# Antibody Variants against 8-oxo-dGTP Diphosphatase

The target is 8-oxo-dGTP diphosphatase from Prolixibacteraceae; the sequence shown may be one domain of it.

Target sequence: MIQVTCAIIIHQGKILVAQNNESSDHPFQWEFPGGKIKSGETEEACIVREIAEELNLTVKVVEALTPVEHNYKIKAIRLIPFVCELISGKIKLNDHNAVKWVTIDELDELDLAGADKVLMQLAENRDRLKKYAGKKMH

The binder is an antibody Fv, with H: marking its heavy chain and L: its light chain, each numbered sequentially from its first residue.

Starting design: VH: QVQLVQSGAEVKKPGSSVKVSCKASGGSFSDYYFSWVRQAPGQGLEWMGGIDPGVDYENYAQKFQGRVTITADESTSTAYMELSSLRSEDTAVYYCARSYVGPYSSDESVIWGQGTMVTVSS VL: DIQMTQSPSTLSASVGDRVTITCRASQSVGKFLAWYQQKPGKAPKLLIYKASSLASGVPSRFSGSGSGTEFTLTISSLQPDDFATYYCQQGYQTPYTFGGGTKVEIK

A model of the two together, with the target as the first chain:
């Protein structure tokens, strides 16, 4: 079982999703960005590091959501989600093809990677996420 | 209400550059995504790229990568598109458009500028 | 790139006619699809967003339907103001491509 963190990054009531590139295990599917936990690293330290490396953004962890387990053909993963607030930075795509800022309902219209899809099918995760993603900026 | 006012028509020589401005009045400039779309005479619409000033993120159609630069100035509420190495086939009307939610297809707040004619001739 | 194919390219109709325009995507775009109206010398105007949602101030005779790869714009009873060119645009992934347009002309 591989332990993978991901960030559900919230800014102005919108959710950041990233599209995997051609060379990814999940080419052109959309995901919440993140990565594998390193030896001796906490989950929260992992996600802050991964987002800085992949997107050049500084984020603050706000809440851990309920992890999910997902079986791909060649591996099983435990996806550990964190709701994050965007603090600063200019987006730079180091590992991804594109990004998109979406509403929570628009997630259902994207071709999400398998684990990310299961994560959003869990009602308690969606309910908690609605607290952050429903806010509008005025 | 909210308006997008673009800079005036331009006549350019091949090989030169053009920079078109798009000034937004009303509303919060950083809450929106600004697109650039062109239309050659008698032709359809072509998306070139856009910018989200609130998160300082720009994206481009691959066709224009390396020739187009899209920027924004929050202090003047103005988006810019600069196209370099101009050719005769770049003759078109250039539009800016504003949308609230990411893809322009997902909310009703889309507003268009009046367009800027750019003519490339020797 | 996602290709957006509109049909027909030109359509002749009379006031009062029901008009249907189709847009097909080369791959699924979900409901990330908009319809625009454009008159000569003018910027496009949004009619439909999210494939089927009517934009504010747009007459209810306009409607959109579809998801995935096939979409339609319908004008239930054509009015004189509706003679224009119509474009679809996908917003699923860059480049955010437009269809080739459908010109609606008076018969």
């Amino acid at each position: 079982m591989i332990q993978v963190t991901c960030a559900i990054i919230i800014h102005q009531g919108k959710i950041l999703v990233a599209q995997n590139n051609e060379s990814s295990d999940h080419p052109f599917q959309w995901e919440f960005p993140g990565g594998k936990i390193k030896s001796g690293e906490t989950e929260e330290a992992c996600i802050v590091r991964e987002i800085a490396e992949e997107l050049n953004l500084t984020v603050k962890v706000v809440e851990a959501l309920t992890p999910v387990e997902h079986n791909y053909k060649i591996k099983a993963i435990r996806l550990i989600p964190f709701v994050c607030e965007l603090i600063s930075g200019k987006i730079k795509l180091n590992d991804h093809n594109a990004v998109k800022w979406v509403t929570i309902d628009e997630l259902d219209e994207l071709d999400l990677a398998g684990a990310d899809k299961v994560l959003m099918q869990l009602a308690e995760n969606r309910d908690r996420l609605k607290k952050y993603a429903g806010k509008k900026m005025h | 209400q909210v308006q997008l006012v673009q800079s005036g028509a331009e006549v350019k020589k091949p090989g030169s550059s053009v920079k078109v401005s798009c000034k937004a009045s009303g509303g919060s400039f950083s809450d929106y995504y600004f697109s650039w779309v062109r239309q050659a005479p008698g032709q359809g619409l072509e998306w070139m790229g856009g910018i989200d000033p609130g998160v300082d993120y720009e994206n481009y159609a691959q066709k224009f990568q390396g020739r187009v630069t899209i920027t924004a100035d929050e202090s003047t509420s103005t988006a810019y598109m600069e196209l370099s190495s101009l050719r005769s086939e770049d003759t078109a009307v250039y539009y800016c458009a504003r949308s609230y939610v990411g893809p322009y297809s997902s909310d009703e707040s889309v507003i268009w500028g009046q367009g800027t004619m750019v003519t490339v001739s020797s | 790139d996602i290709q957006m194919t509109q049909s027909p390219s030109t359509l002749s109709a009379s006031v009062g006619d029901r008009v249907t325009i189709t847009c097909r995507a080369s791959q699924s775009v979900g409901k990330f699809l908009a319809w625009y109206q454009q008159k000569p010398g003018k910027a496009p105007k949004l009619l439909i967003y999210k494939a089927s949602s009517l934009a504010s101030g747009v007459p209810s005779r306009f409607s959109g339907s579809g998801s995935g790869t096939e979409f339609t714009l319908t004008i239930s009873s054509l009015q004189p103001d509706d003679f224009a060119t119509y474009y679809c645009q996908q917003g699923y992934q860059t480049p955010y491509t437009f269809g080739g347009g459908t010109k609606v002309e008076i018969k």

Every structure and every outcome described here is computed by a model, which judges how convincing each interface looks; nothing has been measured in the laboratory.

1. The first variant joins H:Y57V in CDR-H2 to L:Y96N in CDR-L3, and it is predicted to be strongly deleterious, so the starting design stays in place. In that design H:Y57 packs against target I91 and V99, while L:Y96 only grazes target K100. The variant has no reliable predicted placement, so its new contacts cannot be read. Valine is nonpolar but much smaller than tyrosine, and may cover less of the I91 and V99 surface. The pairing leaves the share of each mutation unknown.

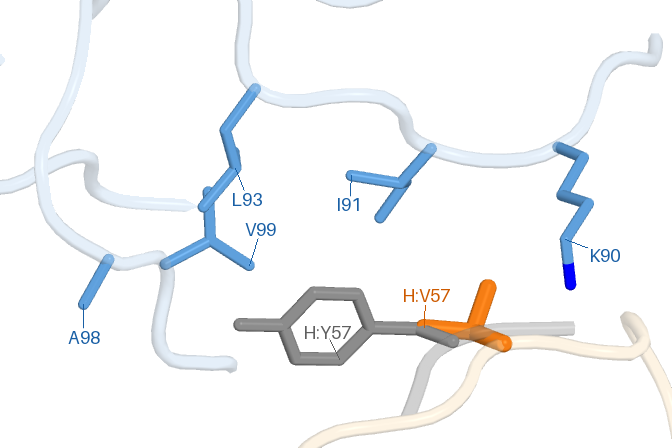
Close-up of H:Y57V laid onto the earlier design's pose, with the old side chain in gray, the new one in orange and target residues K90, I91, L93, A98 and V99 in blue. In every panel, a dashed line is a polar contact in that particular model; the discussion ignores those that don't recur across predictions.

2. H:D52Q in CDR-H2 plus H:G102L in CDR-H3 is expected to be a far weaker binder than the best design so far, which is still the starting one. Both original residues have only marginal contact with the target: H:D52 with W101, and H:G102 with K14 and W101. The model finds no dependable position for the variant. Leucine adds bulk where glycine has no side chain, so crowding is a possible cause, but such slight contacts do not really explain so large a drop.

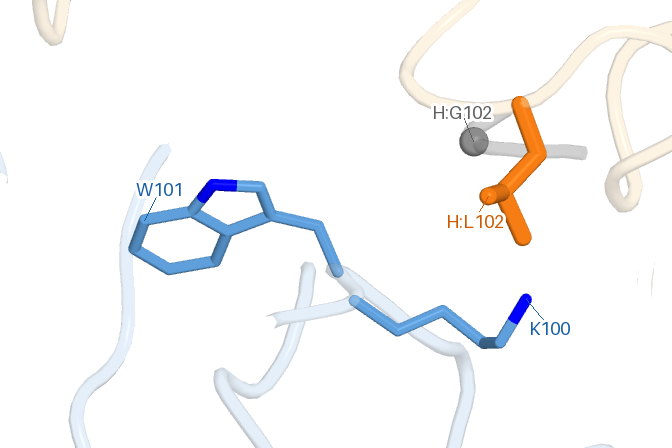
Close-up of H:G102L with target residues K100 and W101.

3. With H:Y57H in CDR-H2 and H:S106N in CDR-H3, predicted binding is far weaker, and the starting design is kept. H:Y57 again gives up its packing on target I91 and V99, and H:S106 gives up a hydrogen bond to target E106. Once more the predicted complex is too uncertain to show what replaces them. Histidine, like valine in the first variant, is smaller than tyrosine, which may leave this nonpolar patch less well covered. The effect of H:S106N cannot be separated out.

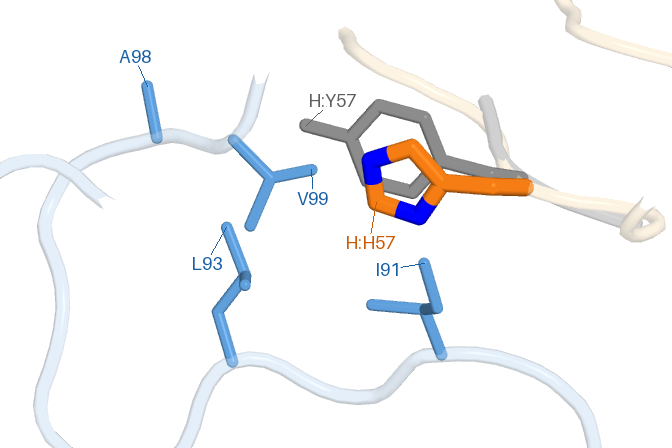
Close-up of H:Y57H with target residues I91, L93, A98 and V99.

4. H:V55I in CDR-H2 together with L:Y92A in CDR-L3 is predicted to be neutral, and the starting design remains the reference. H:I55 keeps the packing of H:V55 on target H11 and W101. L:A92 loses the tyrosine's packing on target L110 and its hydrogen bond to the backbone of D111, but keeps a backbone hydrogen bond to K100, which does not depend on the side chain. L:Q93 also loses its hydrogen bond to target Q19. New contacts appear elsewhere: H:D31 with K14, H:Y57 with W101 and H:Y100 with T103. These may offset the losses.

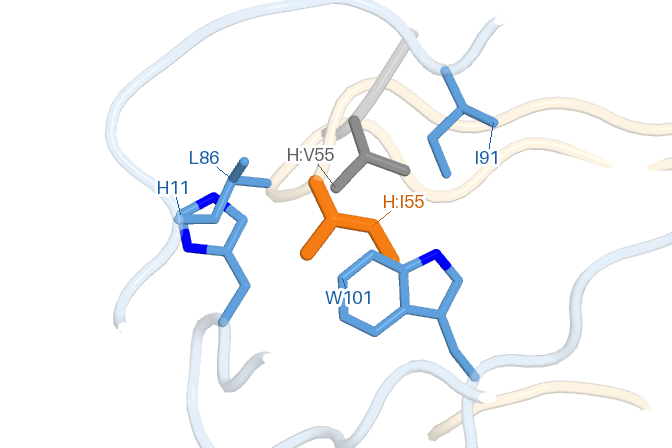
Close-up of H:V55I with target residues H11, L86, I91 and W101.

5. H:D52E plus H:D56E, both in CDR-H2, is computed to be favorable and becomes the best design so far. H:E52 forms a hydrogen bond to target W101, which H:D52 only grazed. H:E56 keeps the packing and salt bridge with target K90, though the backbone hydrogen bond there is lost. Nearby, H:V55 shifts from H11 to I91, H:Y57 adds packing on L93, and H:E58 loses its own salt bridge with K90. Glutamate keeps the negative charge on a longer side chain, which may give it better reach. The two mutations are not tested apart.

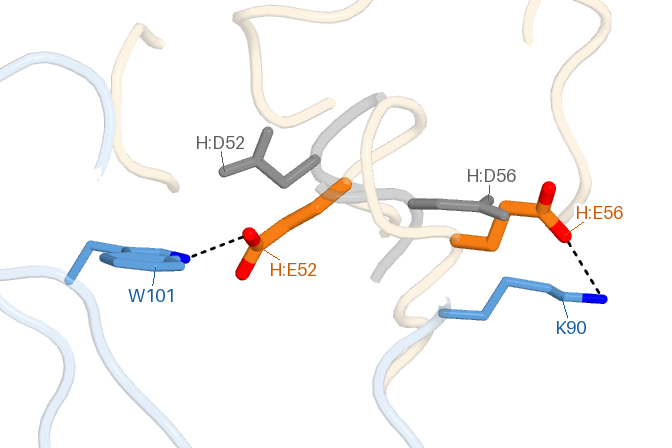
Close-up of H:D56E and H:D52E with target residues K90 and W101.

6. Next come H:Y100D in CDR-H3 and L:T94I in CDR-L3, and this variant is expected to be a stronger binder; it is carried forward as the new best. H:Y100 had a hydrogen bond to target Q12 and packed on K14, whereas H:D100 forms a salt bridge with K14. L:T94 had no lasting contact with the target, and L:I94 packs on A98. Both changes suit their surroundings, one pairing opposite charges and the other placing a nonpolar side chain against alanine. Which matters more is unresolved.

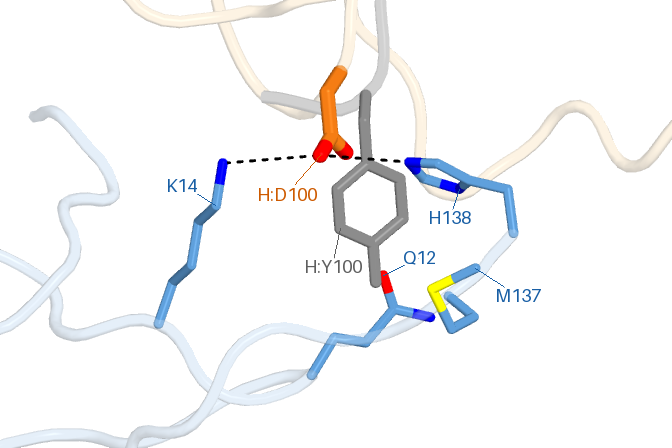
Close-up of H:Y100D with target residues Q12, K14, M137 and H138.

7. Changing H:Y104M in CDR-H3 and L:Q93N in CDR-L3 is predicted to make no real difference, so the previous variant stays the best design so far. Residue 104 of the heavy chain has no lasting target contact as either tyrosine or methionine. L:N93 keeps the hydrogen bond that L:Q93 makes to target Q19, as might be expected when one amide side chain replaces another. Elsewhere L:K50 gains packing on E106 while L:I94 loses its packing on A98.

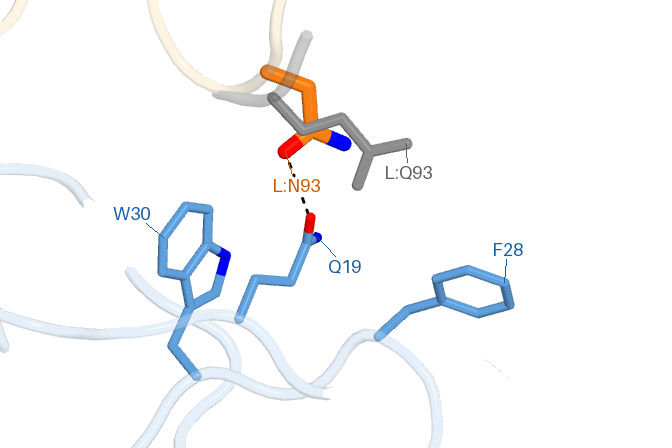
Close-up of L:Q93N with target residues Q19, F28 and W30.

8. H:E56D in CDR-H2, which restores the starting residue, is combined with L:Q93F in CDR-L3, and the pair is expected to hurt badly; the best design is unchanged. H:E56 packs on target K90 and forms a salt bridge with it, and L:Q93 has its hydrogen bond to Q19. No trustworthy arrangement of the variant emerges. Phenylalanine has no amide with which to replace that hydrogen bond, a plausible part of the loss, but the mutations are not separated.

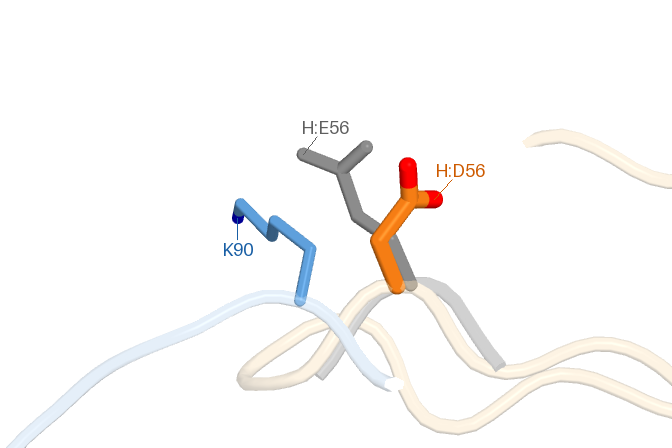
Close-up of H:E56D with target residue K90.

9. The pair H:Y104S in CDR-H3 and L:G30L in CDR-L1 is computed to be highly unfavorable, and the best design so far stands. H:Y104 has no steady contact with the target to lose, and L:G30 lies only at the edge of target E109. The model cannot place the variant with confidence. Leucine puts a bulky nonpolar side chain near an acidic residue, which may be a poor match, though the contacts alone do not settle the matter.

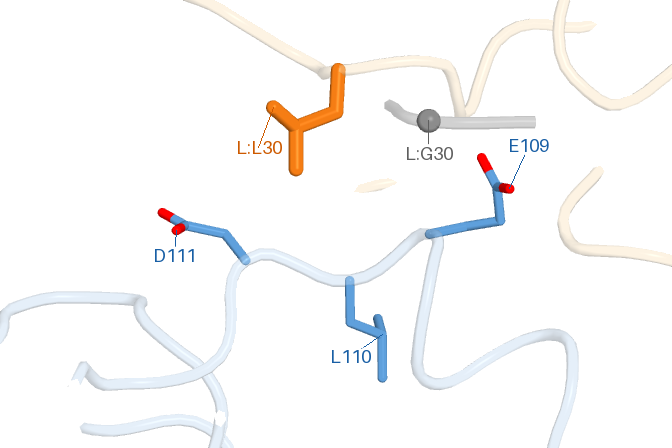
Close-up of L:G30L with target residues E109, L110 and D111.

10. H:Y104S returns, now beside L:G30N in CDR-L1, and predicted binding is again far weaker, leaving the best design as it was. On paper the contacts improve: L:N30 packs on target E109 and makes a hydrogen bond to its backbone, and H:D100 gains a salt bridge with K136. H:S104 touches nothing steadily, and L:I94 loses its packing on A98. That single loss hardly accounts for the outcome, which these contacts leave unexplained. H:Y104S is common to this variant and the last, but neither tests it alone.

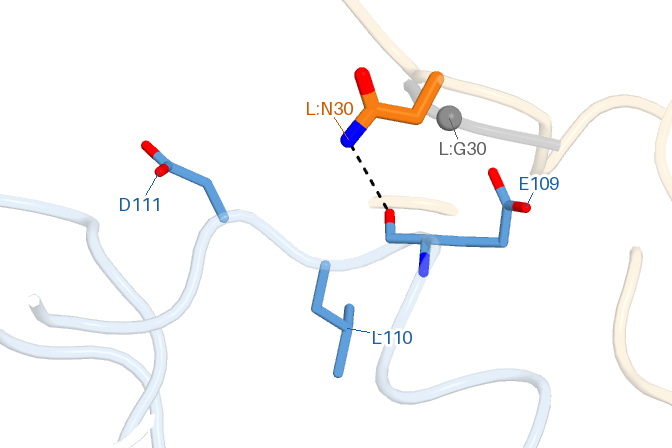
Close-up of L:G30N with target residues E109, L110 and D111.

11. H:S106T in CDR-H3 with L:K31D in CDR-L1 is predicted to be severely deleterious and is not carried forward. In the best design so far, H:S106 makes a hydrogen bond to target E106, and L:K31 packs on E109. The variant's own contacts cannot be trusted. Aspartate replaces a positive charge with a negative one beside the acidic E109, so repulsion is a reasonable suspicion, although H:S106T may also contribute.

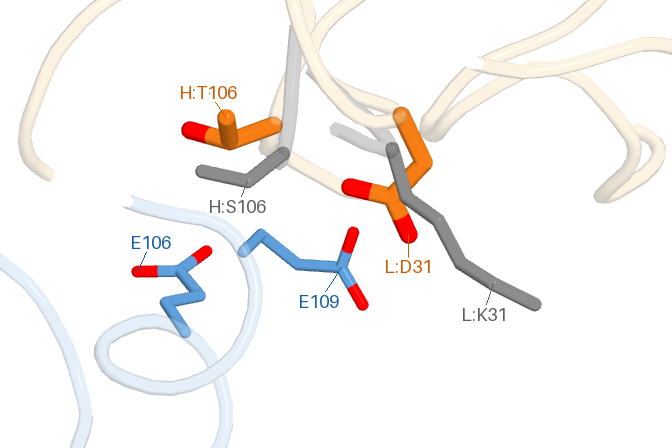
Close-up of L:K31D and H:S106T with target residues E106 and E109.

12. Two CDR-H3 mutations, H:V101L and H:Y104W, are made together, and the variant is predicted to be beneficial, replacing the previous best design. H:L101 keeps the packing of H:V101 on target W101 and adds a backbone hydrogen bond to K14. H:W104, like H:Y104, has no steady contact with the target. H:D31 in CDR-H1 gains a hydrogen bond to H11. Leucine offers a larger nonpolar surface to W101, which may help, but the contribution of H:Y104W remains open.

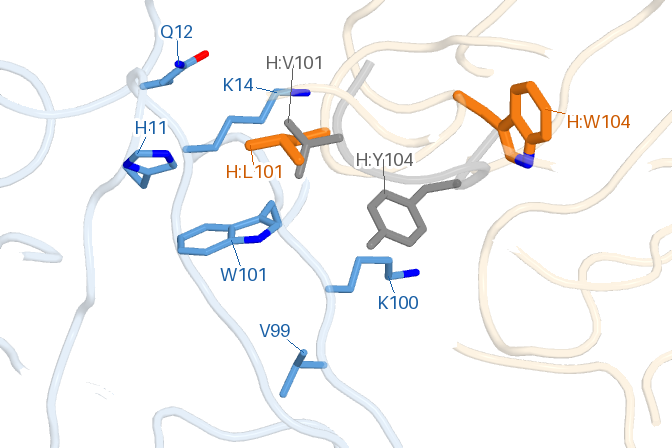
Close-up of H:V101L and H:Y104W with target residues H11, Q12, K14, V99, K100 and W101.

13. H:L101F plus H:S105T, again in CDR-H3, is expected to bind about as well as the best design so far, which is therefore retained. H:F101 keeps the backbone hydrogen bond to target K14 and spreads its packing from W101 alone to H11, Q12, K14 and W101. H:T105 just reaches E106, where H:S105 had no lasting contact. A large aromatic side chain seems to be accepted at position 101, yet the extra contact brings no predicted gain.

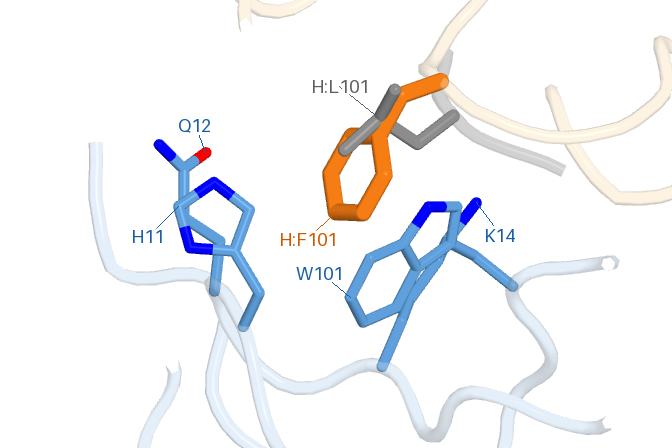
Close-up of H:L101F with target residues H11, Q12, K14 and W101.

14. For H:S105Y in CDR-H3 and L:F32I in CDR-L1, the computed result is much weaker binding, and the best design does not change. L:F32 packs on five target residues, K100, V102, E106, E109 and L110, while H:S105 has no settled contact. The variant's pose is too doubtful to interpret. Isoleucine is nonpolar but smaller than phenylalanine and not aromatic, so it may fill this broad site less well. A tyrosine at H:105 could also be at fault.

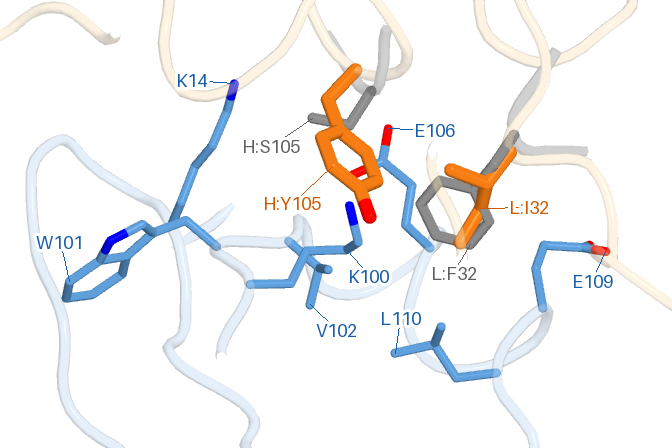
Close-up of L:F32I and H:S105Y with target residues K14, K100, W101, V102, E106, E109 and L110.

15. H:E52Y in CDR-H2 and L:Y96P in CDR-L3 together are computed to be unfavorable, and the variant is set aside. H:E52 has one hydrogen bond, to target W101; H:Y52 has hydrogen bonds to H11 and Q12 and packs on H11 and W101. Meanwhile H:D31 loses its hydrogen bond to H11, H:L101 loses its backbone hydrogen bond to K14, and L:P96 drops the faint contact with K100. H:Y57 and H:W104 gain packing on W101 and K100. The bulkier tyrosine may gain its contacts at its neighbors' expense.

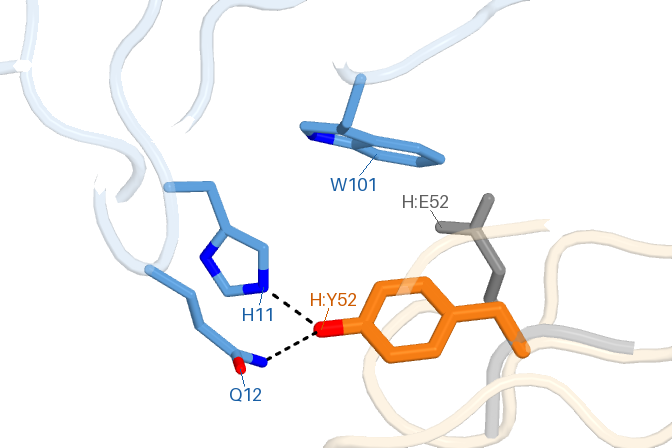
Close-up of H:E52Y with target residues H11, Q12 and W101.

16. H:D100P in CDR-H3 and L:Y92F in CDR-L3 form a variant that is expected to be a far weaker binder, so the best design so far is kept. H:D100 has salt bridges with target K14 and K136, and uncharged proline has no steady contact. L:F92 keeps its packing on L110 and its backbone hydrogen bond to K100, but loses the tyrosine's packing on W30 and its hydrogen bonds to W30 and the backbone of D111. L:Q93 also loses Q19. New contacts from H:G54 and H:E74 to K90 do not make up for this. Loss of the negative charge is a likely factor, though not an isolated one.

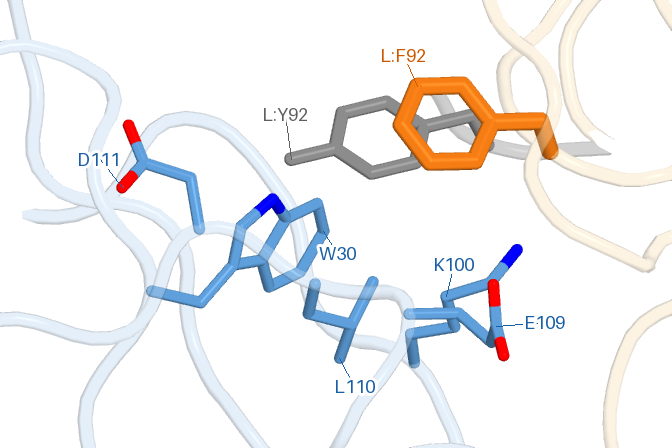
Close-up of L:Y92F with target residues W30, K100, E109, L110 and D111.

The overall best is the variant from paragraph 12, predicted to be a far stronger binder than the starting design. It carries H:D52E, H:D56E, H:Y100D, H:V101L, H:Y104W and L:T94I.

Final design: VH: QVQLVQSGAEVKKPGSSVKVSCKASGGSFSDYYFSWVRQAPGQGLEWMGGIEPGVEYENYAQKFQGRVTITADESTSTAYMELSSLRSEDTAVYYCARSDLGPWSSDESVIWGQGTMVTVSS VL: DIQMTQSPSTLSASVGDRVTITCRASQSVGKFLAWYQQKPGKAPKLLIYKASSLASGVPSRFSGSGSGTEFTLTISSLQPDDFATYYCQQGYQIPYTFGGGTKVEIK

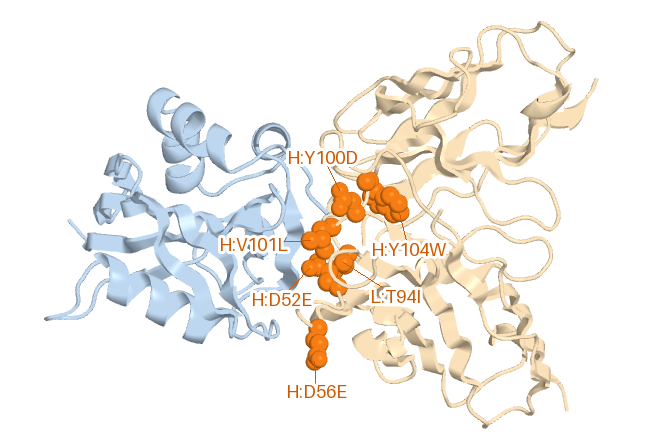
The whole final complex, with the target in pale blue, the binder in pale orange and the side chains that differ from the start shown as orange spheres.

What does this target want from a binder? The predictions favor negative charge facing its lysines: glutamate at H:56 against K90, and aspartate at H:100 against K14 and K136. Glutamate at H:52, with its hydrogen bond to W101, belongs to the same favored set, while glutamine and tyrosine there appear only in weaker variants. Each of these positions was changed alongside another, so their separate worth is uncertain.

The predictions also favor large aromatic side chains over the nonpolar parts of the site. Tyrosine at H:57 covers I91, L93 and V99, and both smaller replacements accompany large losses. Phenylalanine at L:32 spans K100 to L110, and its one replacement does too. At H:101 a sizeable nonpolar residue suits W101, with leucine and phenylalanine about equal. Tyrosine at L:92 makes many contacts, but its role is unsettled: alanine was neutral in the starting design, and phenylalanine fell within a poor pair later on. At L:93, an amide, whether glutamine or asparagine, preserves the hydrogen bond to Q19.

The changes to avoid, with the same caution about paired mutations, are a negative charge at L:31 beside E109, loss of the charge at H:100, shrinking H:57 or L:32, and leucine at H:102 or L:30, where glycine sits. Serine at H:104 is also best avoided, although the contacts do not say why. Finally, added contacts are no guarantee: several variants gained them without any predicted improvement.